# Designing a minibinder against a head-tail adaptor protein

The target is a head-tail adaptor protein from Hyphomicrobiales, or possibly one domain of it. The binding site spans strands, loops and a helical stretch. It offers nonpolar surface at valine, alanine and tyrosine side chains, bordered by several arginines and a couple of glutamates.

Target sequence: MAKRSGAGSLNSVVVFRKRVDVEDEYGNPVGGGWQDQFETAARLAPRFGGSEGVTAARLEAKQPYNLTVRSELRTRGVETTWQVYDKRGGTNPAGEPRRTFNIKTITNPDERNAYLEMLVVEGEAS

Starting binder, 66 residues: SERRRLERLALYYDFKIMETDEAIEELRAEGEEEDTEENRAQLRGARRKLRALLRAFRRVDRRLAA

Co-folded model of the target and the binder:
């Protein structure tokens, strides 16, 4: 990607993943896991001040972000129970994404339904 | 692999679509301020580009789903 936008972190690649039940090699449920569903281009920008949800997250030392993606068949299927991670954040030695975001709200900010905006929070237990 | 190639292509179109949408919004705002033939022509061109990009993305998306 050669093009630069003005605010350095506004063009990201994110992956949406669903919570799934995971089983060990003997078929026993071992609790929650995540299954990657798709990746897409996104704008991911920190939110400072504003709504009560953003204010509450800051008091709890959580980092709220505004996540924008194109409204299309895959993204319209996303629910607030899903999680997002930033591919550029890399993975830890266990192979888990380092920068994960829990989805709090999903809105369509324009009348053309071209984009979805999500309030997402980094730093929550998942 | 062909699937990895298609995935990268889908991301390329995603970024180009978002870029073109932003350009369209800028041209619309300029036209509200000053309505010129040059502005209208640029807007028409950008909208044609957007439609072509959307078609290209949908073709890639269908192949990924297959």
């Amino acid at each position: 990607m050669a093009k630069r936008s003005g605010a350095g972190s506004l063009n990201s690649v994110v992956v949406f993943r669903k919570r799934v039940d995971v089983e060990d090699e003997y078929g026993n449920p071992v609790g929650g896991g995540w299954q990657d569903q798709f990746e897409t281009a996104a704008r991911l920008a920190p939110r400072f001040g504003g709504s009560e949800g953003v204010t509450a997250a800051r008091l709890e030392a959580k980092q709220p972000y505004n996540l924008t993606v194109r409204s299309e068949l895959r993204t319209r299927g996303v629910e607030t129970t899903w999680q997002v991670y930033d591919k550029r954040g890399g993975t830890n030695p266990a192979g888990e994404p380092r920068r994960t975001f829990n989805i709090k709200t999903i809105t369509n900010p324009d009348e053309r339904n071209a984009y979805l905006e999500m309030l997402v929070v980094e730093g929550e237990a998942s | 692999s062909e699937r990895r190639r298609l995935e990268r292509l889908a991301l390329y179109y995603d970024f180009k679509i978002m870029e073109t949408d932003e350009a369209i919004e800028e041209l619309r705002a300029e036209g509200e301020e000053e309505d010129t033939e040059e502005n209208r022509a640029q807007l028409r061109g950008a909208r044609r580009k957007l439609r072509a990009l959307l078609r290209a993305f949908r073709r890639v998306d269908r192949r990924l789903a297959a």

All structures and binding outcomes described here come from computation, not from measurement.

The binder has two helices. On the first, Leu11 and Phe15 rest against the target's Val13 and Ala41, while Asp14, Ile17, Met18, Asp21 and Glu22 engage the region around its Arg43, Arg70 and Tyr115. On the second, Phe57 and Asp61 lie beside the target's Glu72. Each trial alters the incumbent, the best design so far, and is compared with it.

## Trial 1: M18L and E19A

With M18L and E19A, the design underperforms in silico. The binder's Met18 lies against the target's Ala41, Arg43, Arg70 and Tyr115, whereas Glu19 has no lasting partner. The variant cannot be placed reliably. Branched leucine may fit less well than flexible methionine, although the two changes are not separated, and neither is kept.

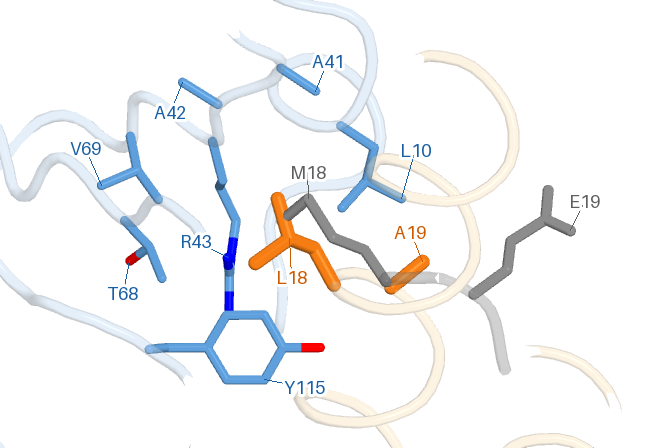
M18L and E19A near target Ala41, Arg43 and Tyr115, with old side chains gray, new ones orange and target residues blue. Throughout, dashed lines are the polar contacts of just the one model drawn; the text goes by what most predictions agree on, which may be fewer bonds.

## Trial 2: E19S

E19S alone leaves predicted binding about the same. Neither glutamate nor serine makes steady contact with the target from this first-helix position. That tolerance points toward Met18 as the sensitive residue in the previous trial. The incumbent stays.

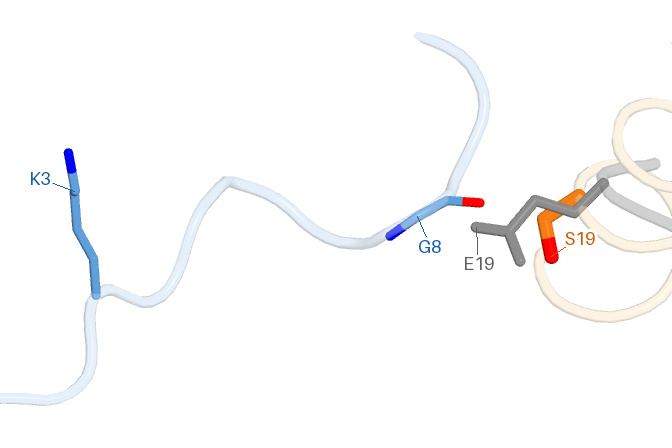
E19S with target Lys3 and Gly8.

## Trial 3: F57Y

The F57Y variant performs on a par with the incumbent in silico. The binder's Phe57 leans on the target's Glu72, while tyrosine only grazes Arg70, Glu72 and Arg74. The added hydroxyl brings no apparent benefit, and phenylalanine remains.

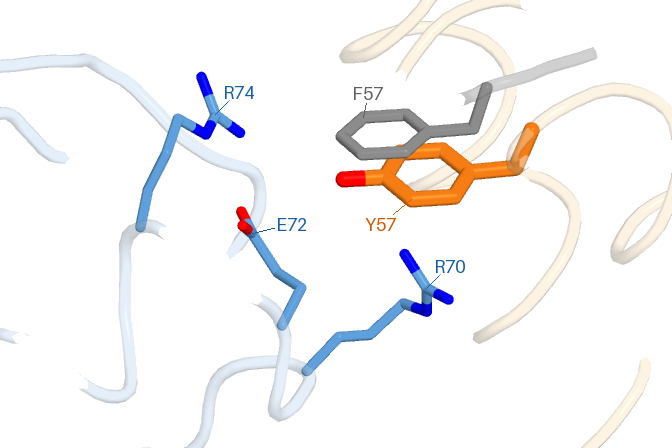
F57Y beside target Arg70, Glu72 and Arg74.

## Trial 4: I17L and F57L

Combining I17L and F57L gives a poorer predicted binder. The binder's Ile17 sits against the target's Arg70, and Phe57 against Glu72; with leucine at both positions, no dependable binding arrangement emerges. Both stay hydrophobic, so shape may be what matters, but either change could be responsible. Both are dropped.

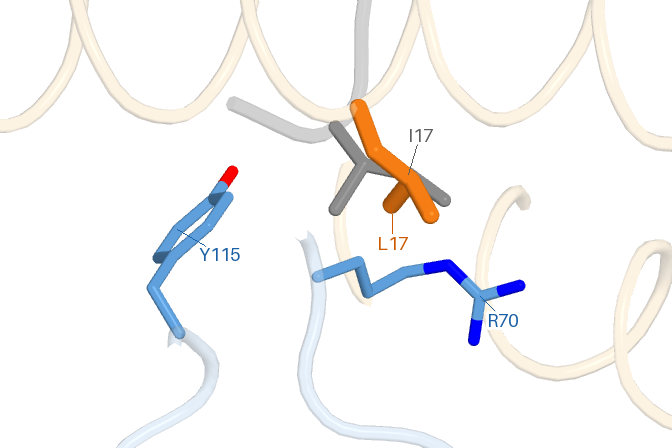
I17L near target Arg70 and Tyr115.

## Trial 5: D14N and E22D

D14N with E22D is expected to be a much stronger binder. The binder's Asp14 hydrogen-bonds to the target's Thr40, touches Ala41 and forms salt bridges with Arg70 and Arg74. Asn14 gives up the salt bridges and the Ala41 contact, but hydrogen-bonds to Thr40, Arg70 and Glu72 and lies against Arg70. The shorter Asp22 preserves the salt bridge that Glu22 makes with the target's Arg43.

An amide both donates and accepts hydrogen bonds, which plausibly suits a spot with positive and negative neighbours better than a carboxylate does. The credit belongs to the pair, however, since neither is tested alone. This design becomes the incumbent.

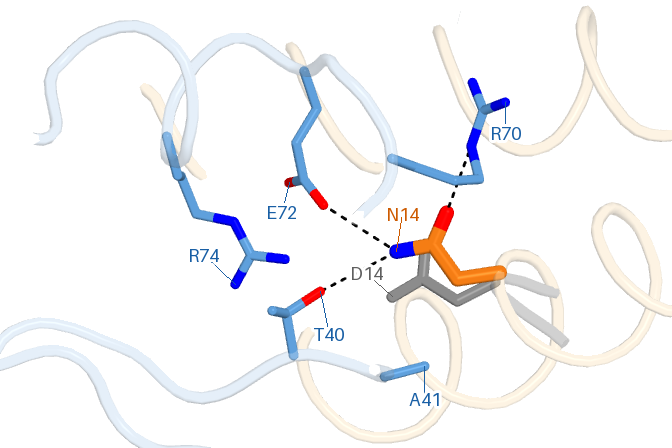
D14N among target Thr40, Ala41, Arg70, Glu72 and Arg74.

## Trial 6: M18R

M18R underperforms by a wide margin in silico. The binder's Met18 nestles against the target's Arg43, Arg70 and Tyr115, and with arginine in its place the model finds no trustworthy pose. A bulky, charged group probably suits this snug position badly, particularly between target arginines. Methionine stays.

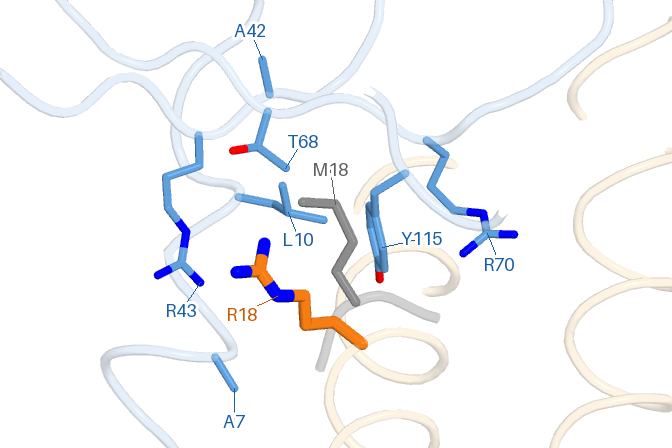
M18R near target Arg43, Arg70 and Tyr115.

## Trial 7: I17Q and E19M

The variant carrying I17Q and E19M is expected to be a weaker binder. The binder's Gln17 still touches the target's Arg70 and adds a hydrogen bond to it, but Asn14 loses both its hydrogen bond and its close contact with that arginine. Met19, like Glu19, has no steady partner. Glutamine may be competing with Asn14, so that a new bond comes at the cost of an existing one. Neither change is retained.

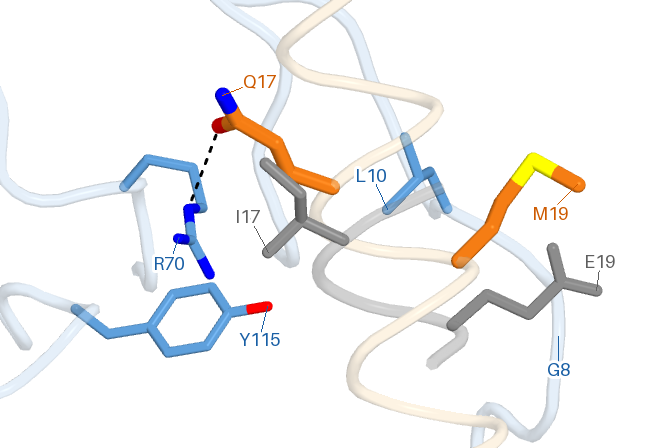
I17Q and E19M with target Gly8, Leu10, Arg70 and Tyr115.

## Trial 8: L11M and I17P

L11M and I17P together make a far poorer predicted binder. The binder's Leu11 covers the target's Val13, Thr40 and Ala41, and Ile17 meets Arg70; the variant's placement is uncertain. Proline lacks the backbone NH that a helix needs and could distort the main binding helix. It is the likelier cause, though L11M is not tested separately. The incumbent stands.

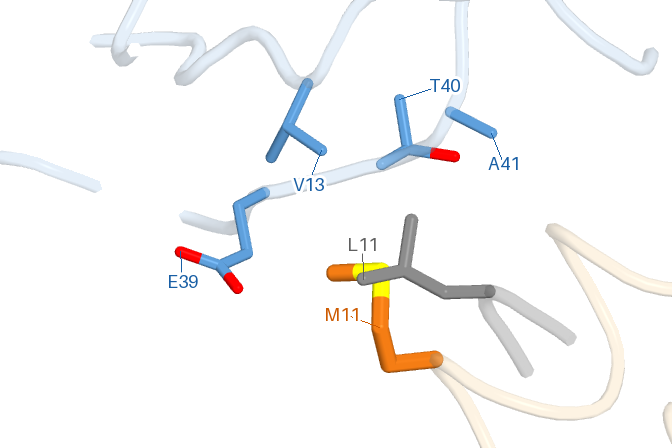
L11M beside target Val13, Glu39, Thr40 and Ala41.

## Trial 9: D21E and F57L

With D21E and F57L, the design is expected to be a much weaker binder, and it has no reliable pose. The binder's Asp21 touches and hydrogen-bonds to the target's Tyr115, a geometry that longer glutamate might upset. Yet F57L again removes the ring beside the target's Glu72, so the blame cannot be assigned. Both are discarded.

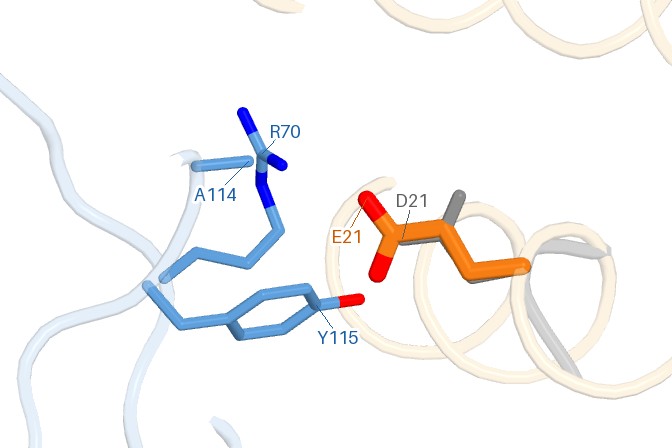
D21E, with the variant laid onto the earlier design's pose, near target Arg70, Ala114 and Tyr115.

## Trial 10: A65N

A65N makes no real difference in silico. Near the end of the binder's second helix, Ala65 just brushes the target's Leu73, and asparagine makes fuller contact. A polar amide probably gains little from meeting a leucine. Alanine is kept.

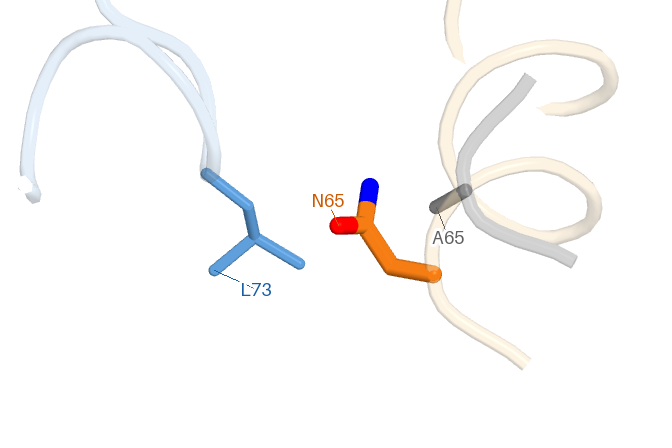
A65N beside target Leu73.

## Trial 11: E26D and L64M

E26D plus L64M outperforms the incumbent in silico. Binder position 26 has no steady target contact with either acid. On the second helix, Leu64 scarcely reaches the target's Arg74, whereas Met64 settles against it. Methionine's longer, flexible chain can lie along an arginine side chain, a reasonable explanation, although a contribution from E26D cannot be excluded. Both changes carry forward.

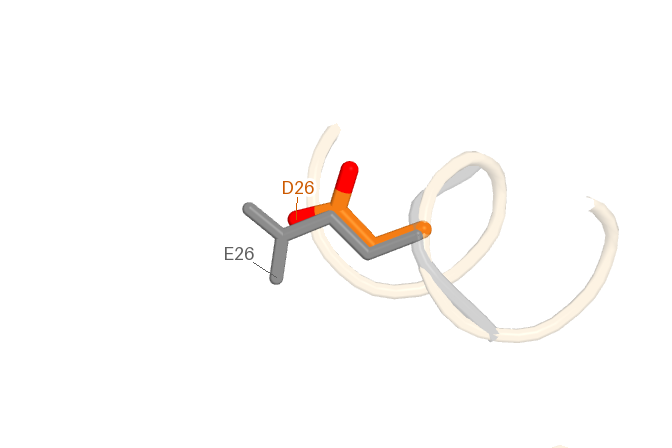
E26D, with the old binder laid onto the new pose and no target residue close enough to be drawn.

## Trial 12: D61E

D61E yields a better predicted binder. Like Asp61, the binder's Glu61 touches the target's Leu73, hydrogen-bonds to its backbone and remains near the like-charged Glu72. Meanwhile, the binder's Asn14 loses its hydrogen bond to Glu72. These contacts do not explain the gain; glutamate's extra reach or greater preference for helices might. The variant is the new incumbent.

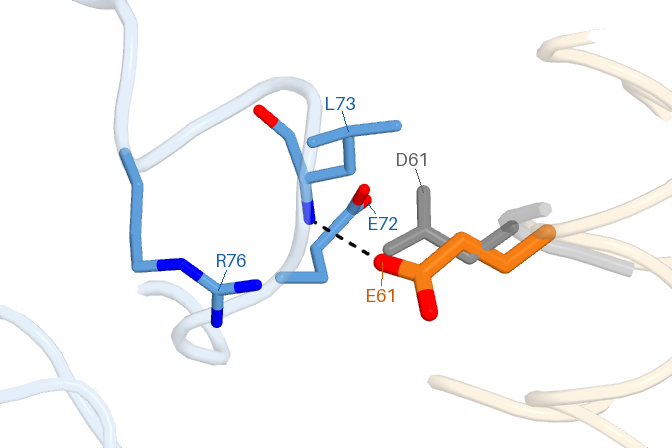
D61E near target Glu72, Leu73 and Arg76.

## Trial 13: F15M

With F15M, expected binding is essentially unchanged. The binder's Phe15 contacts the target's Val13 and Ala41, while methionine reaches only Ala41. An aromatic ring therefore seems dispensable here, but replacing it offers no advantage, and Phe15 stays.

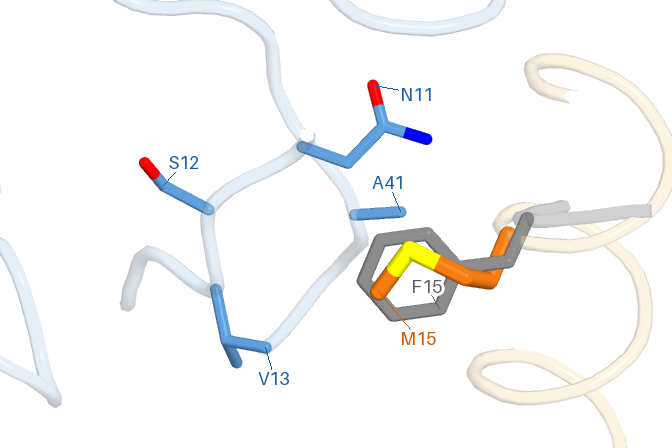
F15M with target Asn11, Ser12, Val13 and Ala41.

## Trial 14: L11V

L11V matches the incumbent in silico. The binder's Val11 keeps leucine's contacts with the target's Val13, Thr40 and Ala41 and adds Glu39. The binder's Glu7 gains contact with the target's Phe38 and a hydrogen bond to the Glu39 backbone, but also approaches that residue's negative charge. Met18 loses touch with the target's Ala41 and Ala42. Gains and losses appear to cancel, and leucine remains.

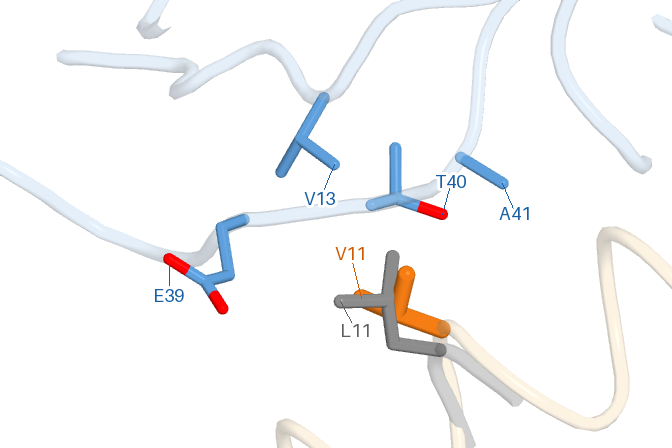
L11V beside target Val13, Glu39, Thr40 and Ala41.

## Trial 15: D21G and F57L

Pairing D21G with F57L produces a much poorer predicted binder, with no well-defined pose. Glycine removes the binder side chain that bonds to the target's Tyr115 and may loosen the helix. Every variant containing F57L has lost its pose, which casts suspicion on that change, though it never appears alone. The incumbent is retained.

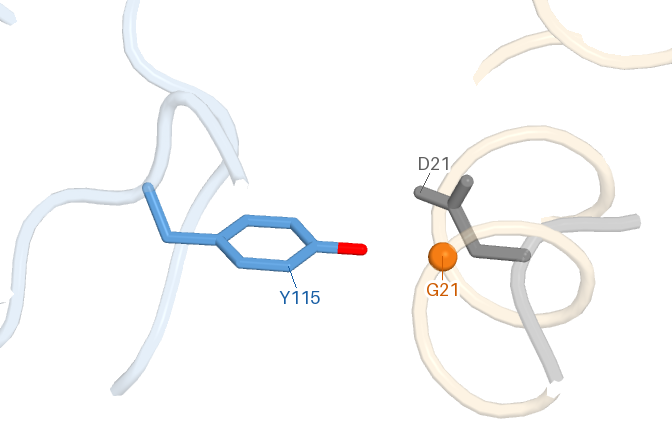
D21G beside target Tyr115.

## Trial 16: L54N and E61V

The design with L54N and E61V greatly underperforms in silico. The binder's Leu54 only skims the target's Arg70, and Asn54 hydrogen-bonds to it. Val61 touches the target's Leu73 and Arg74 and removes the like charge near Glu72, but cannot make glutamate's hydrogen bond to the Leu73 backbone.

Elsewhere, the binder's Asn14 lets go of Arg70 and touches Ala41, Asp21 forms a salt bridge with Arg70, and Met64 leaves Arg74. The new interactions apparently fail to repay the lost ones, and neither change is kept.

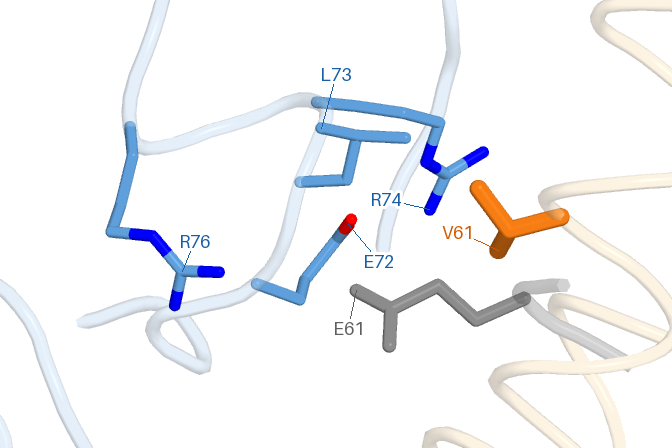
E61V among target Glu72, Leu73, Arg74 and Arg76.

## Trial 17: D22E and F57I

D22E with F57I is expected to be a weaker binder. In the incumbent, the binder's Asp22 touches the target's Arg4 and forms salt bridges with Arg4 and Arg43; Glu22 keeps only the Arg43 bridge. Ile57 rests on the target's Arg70, where Phe57 rests on Glu72. The binder's Glu61 trades its hold on Leu73 for a salt bridge with Arg70, and Asn14 no longer lies against that arginine. Either change could account for the decline, and both are dropped.

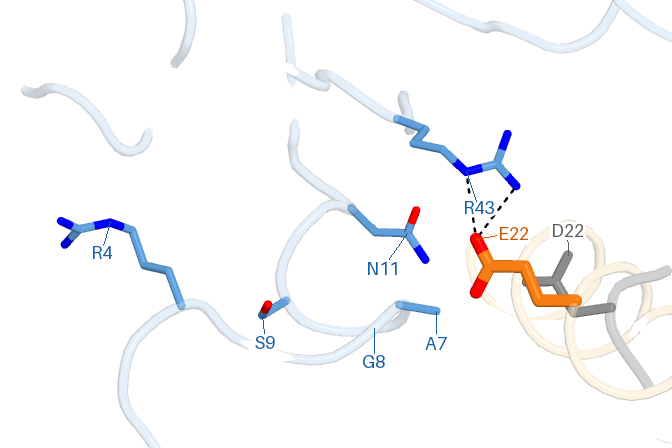
D22E near target Arg4, Asn11 and Arg43.

## Trial 18: M18E

M18E is a far poorer predicted binder. The binder's Met18 now contacts the target's Ala41, Ala42, Arg43, Arg70 and Tyr115, while the glutamate variant cannot be placed with confidence. Neighbouring arginines might seem to invite an acid, but both charges fare badly here, as does leucine alongside E19A. The position seems to need methionine's slender, nonpolar shape, so it stays.

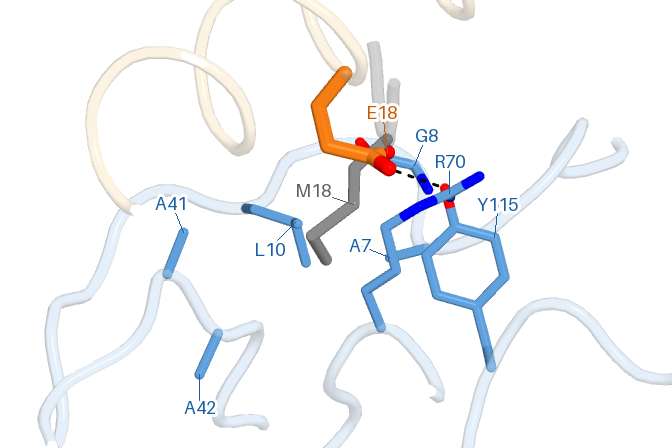
M18E near target Ala41, Ala42, Arg70 and Tyr115.

## The final design

The best design is the incumbent from trial 12, carrying D14N, E22D, E26D, D61E and L64M. It has a confidently modelled interface and is expected to be a much stronger binder than the starting design.

Final sequence: SERRRLERLALYYNFKIMETDDAIEDLRAEGEEEDTEENRAQLRGARRKLRALLRAFRRVERRMAA

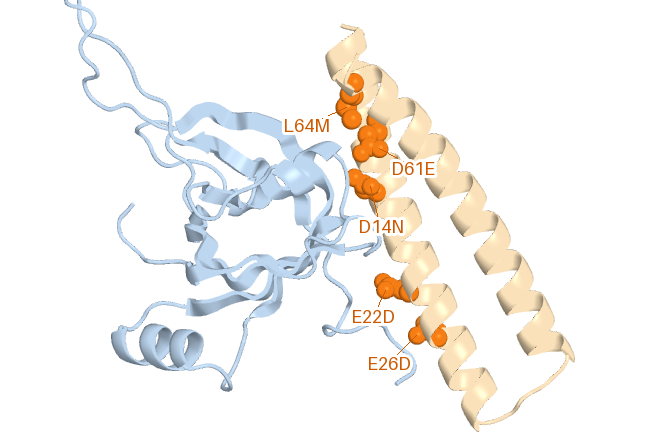
The whole final complex, with the target pale blue, the binder pale orange and side chains that differ from the start as orange spheres.

## What this target wants from a binder

On the binder's first helix, the predictions favor Met18 at the centre of the interface, among the target's Ala41, Ala42, Arg43, Arg70 and Tyr115. Hydrophobic residues at binder positions 11 and 15 cover the target's Val13 and Ala41, with some latitude in shape. Binder Asn14, bonding to the target's Thr40 and Arg70, is favored together with Asp22, which pairs with its Arg4 and Arg43. Binder Ile17 against Arg70 and Asp21 against Tyr115 are best retained, though their replacements are tested only in combination.

On the second helix, the predictions favor an aromatic residue at position 57 near the target's Glu72, glutamate at 61 bonding to its Leu73 backbone, and methionine at 64, introduced with Asp26, against its Arg74. Binder positions 19 and 65 matter little in the single changes tried.

The predictions argue against charge at binder position 18 and, less conclusively, against leucine or isoleucine at 57 and proline or glycine within the binding helix. They also caution against chasing new bonds to the target's Arg70: each variant that adds one while disturbing the binder's Asn14 is expected to bind more weakly.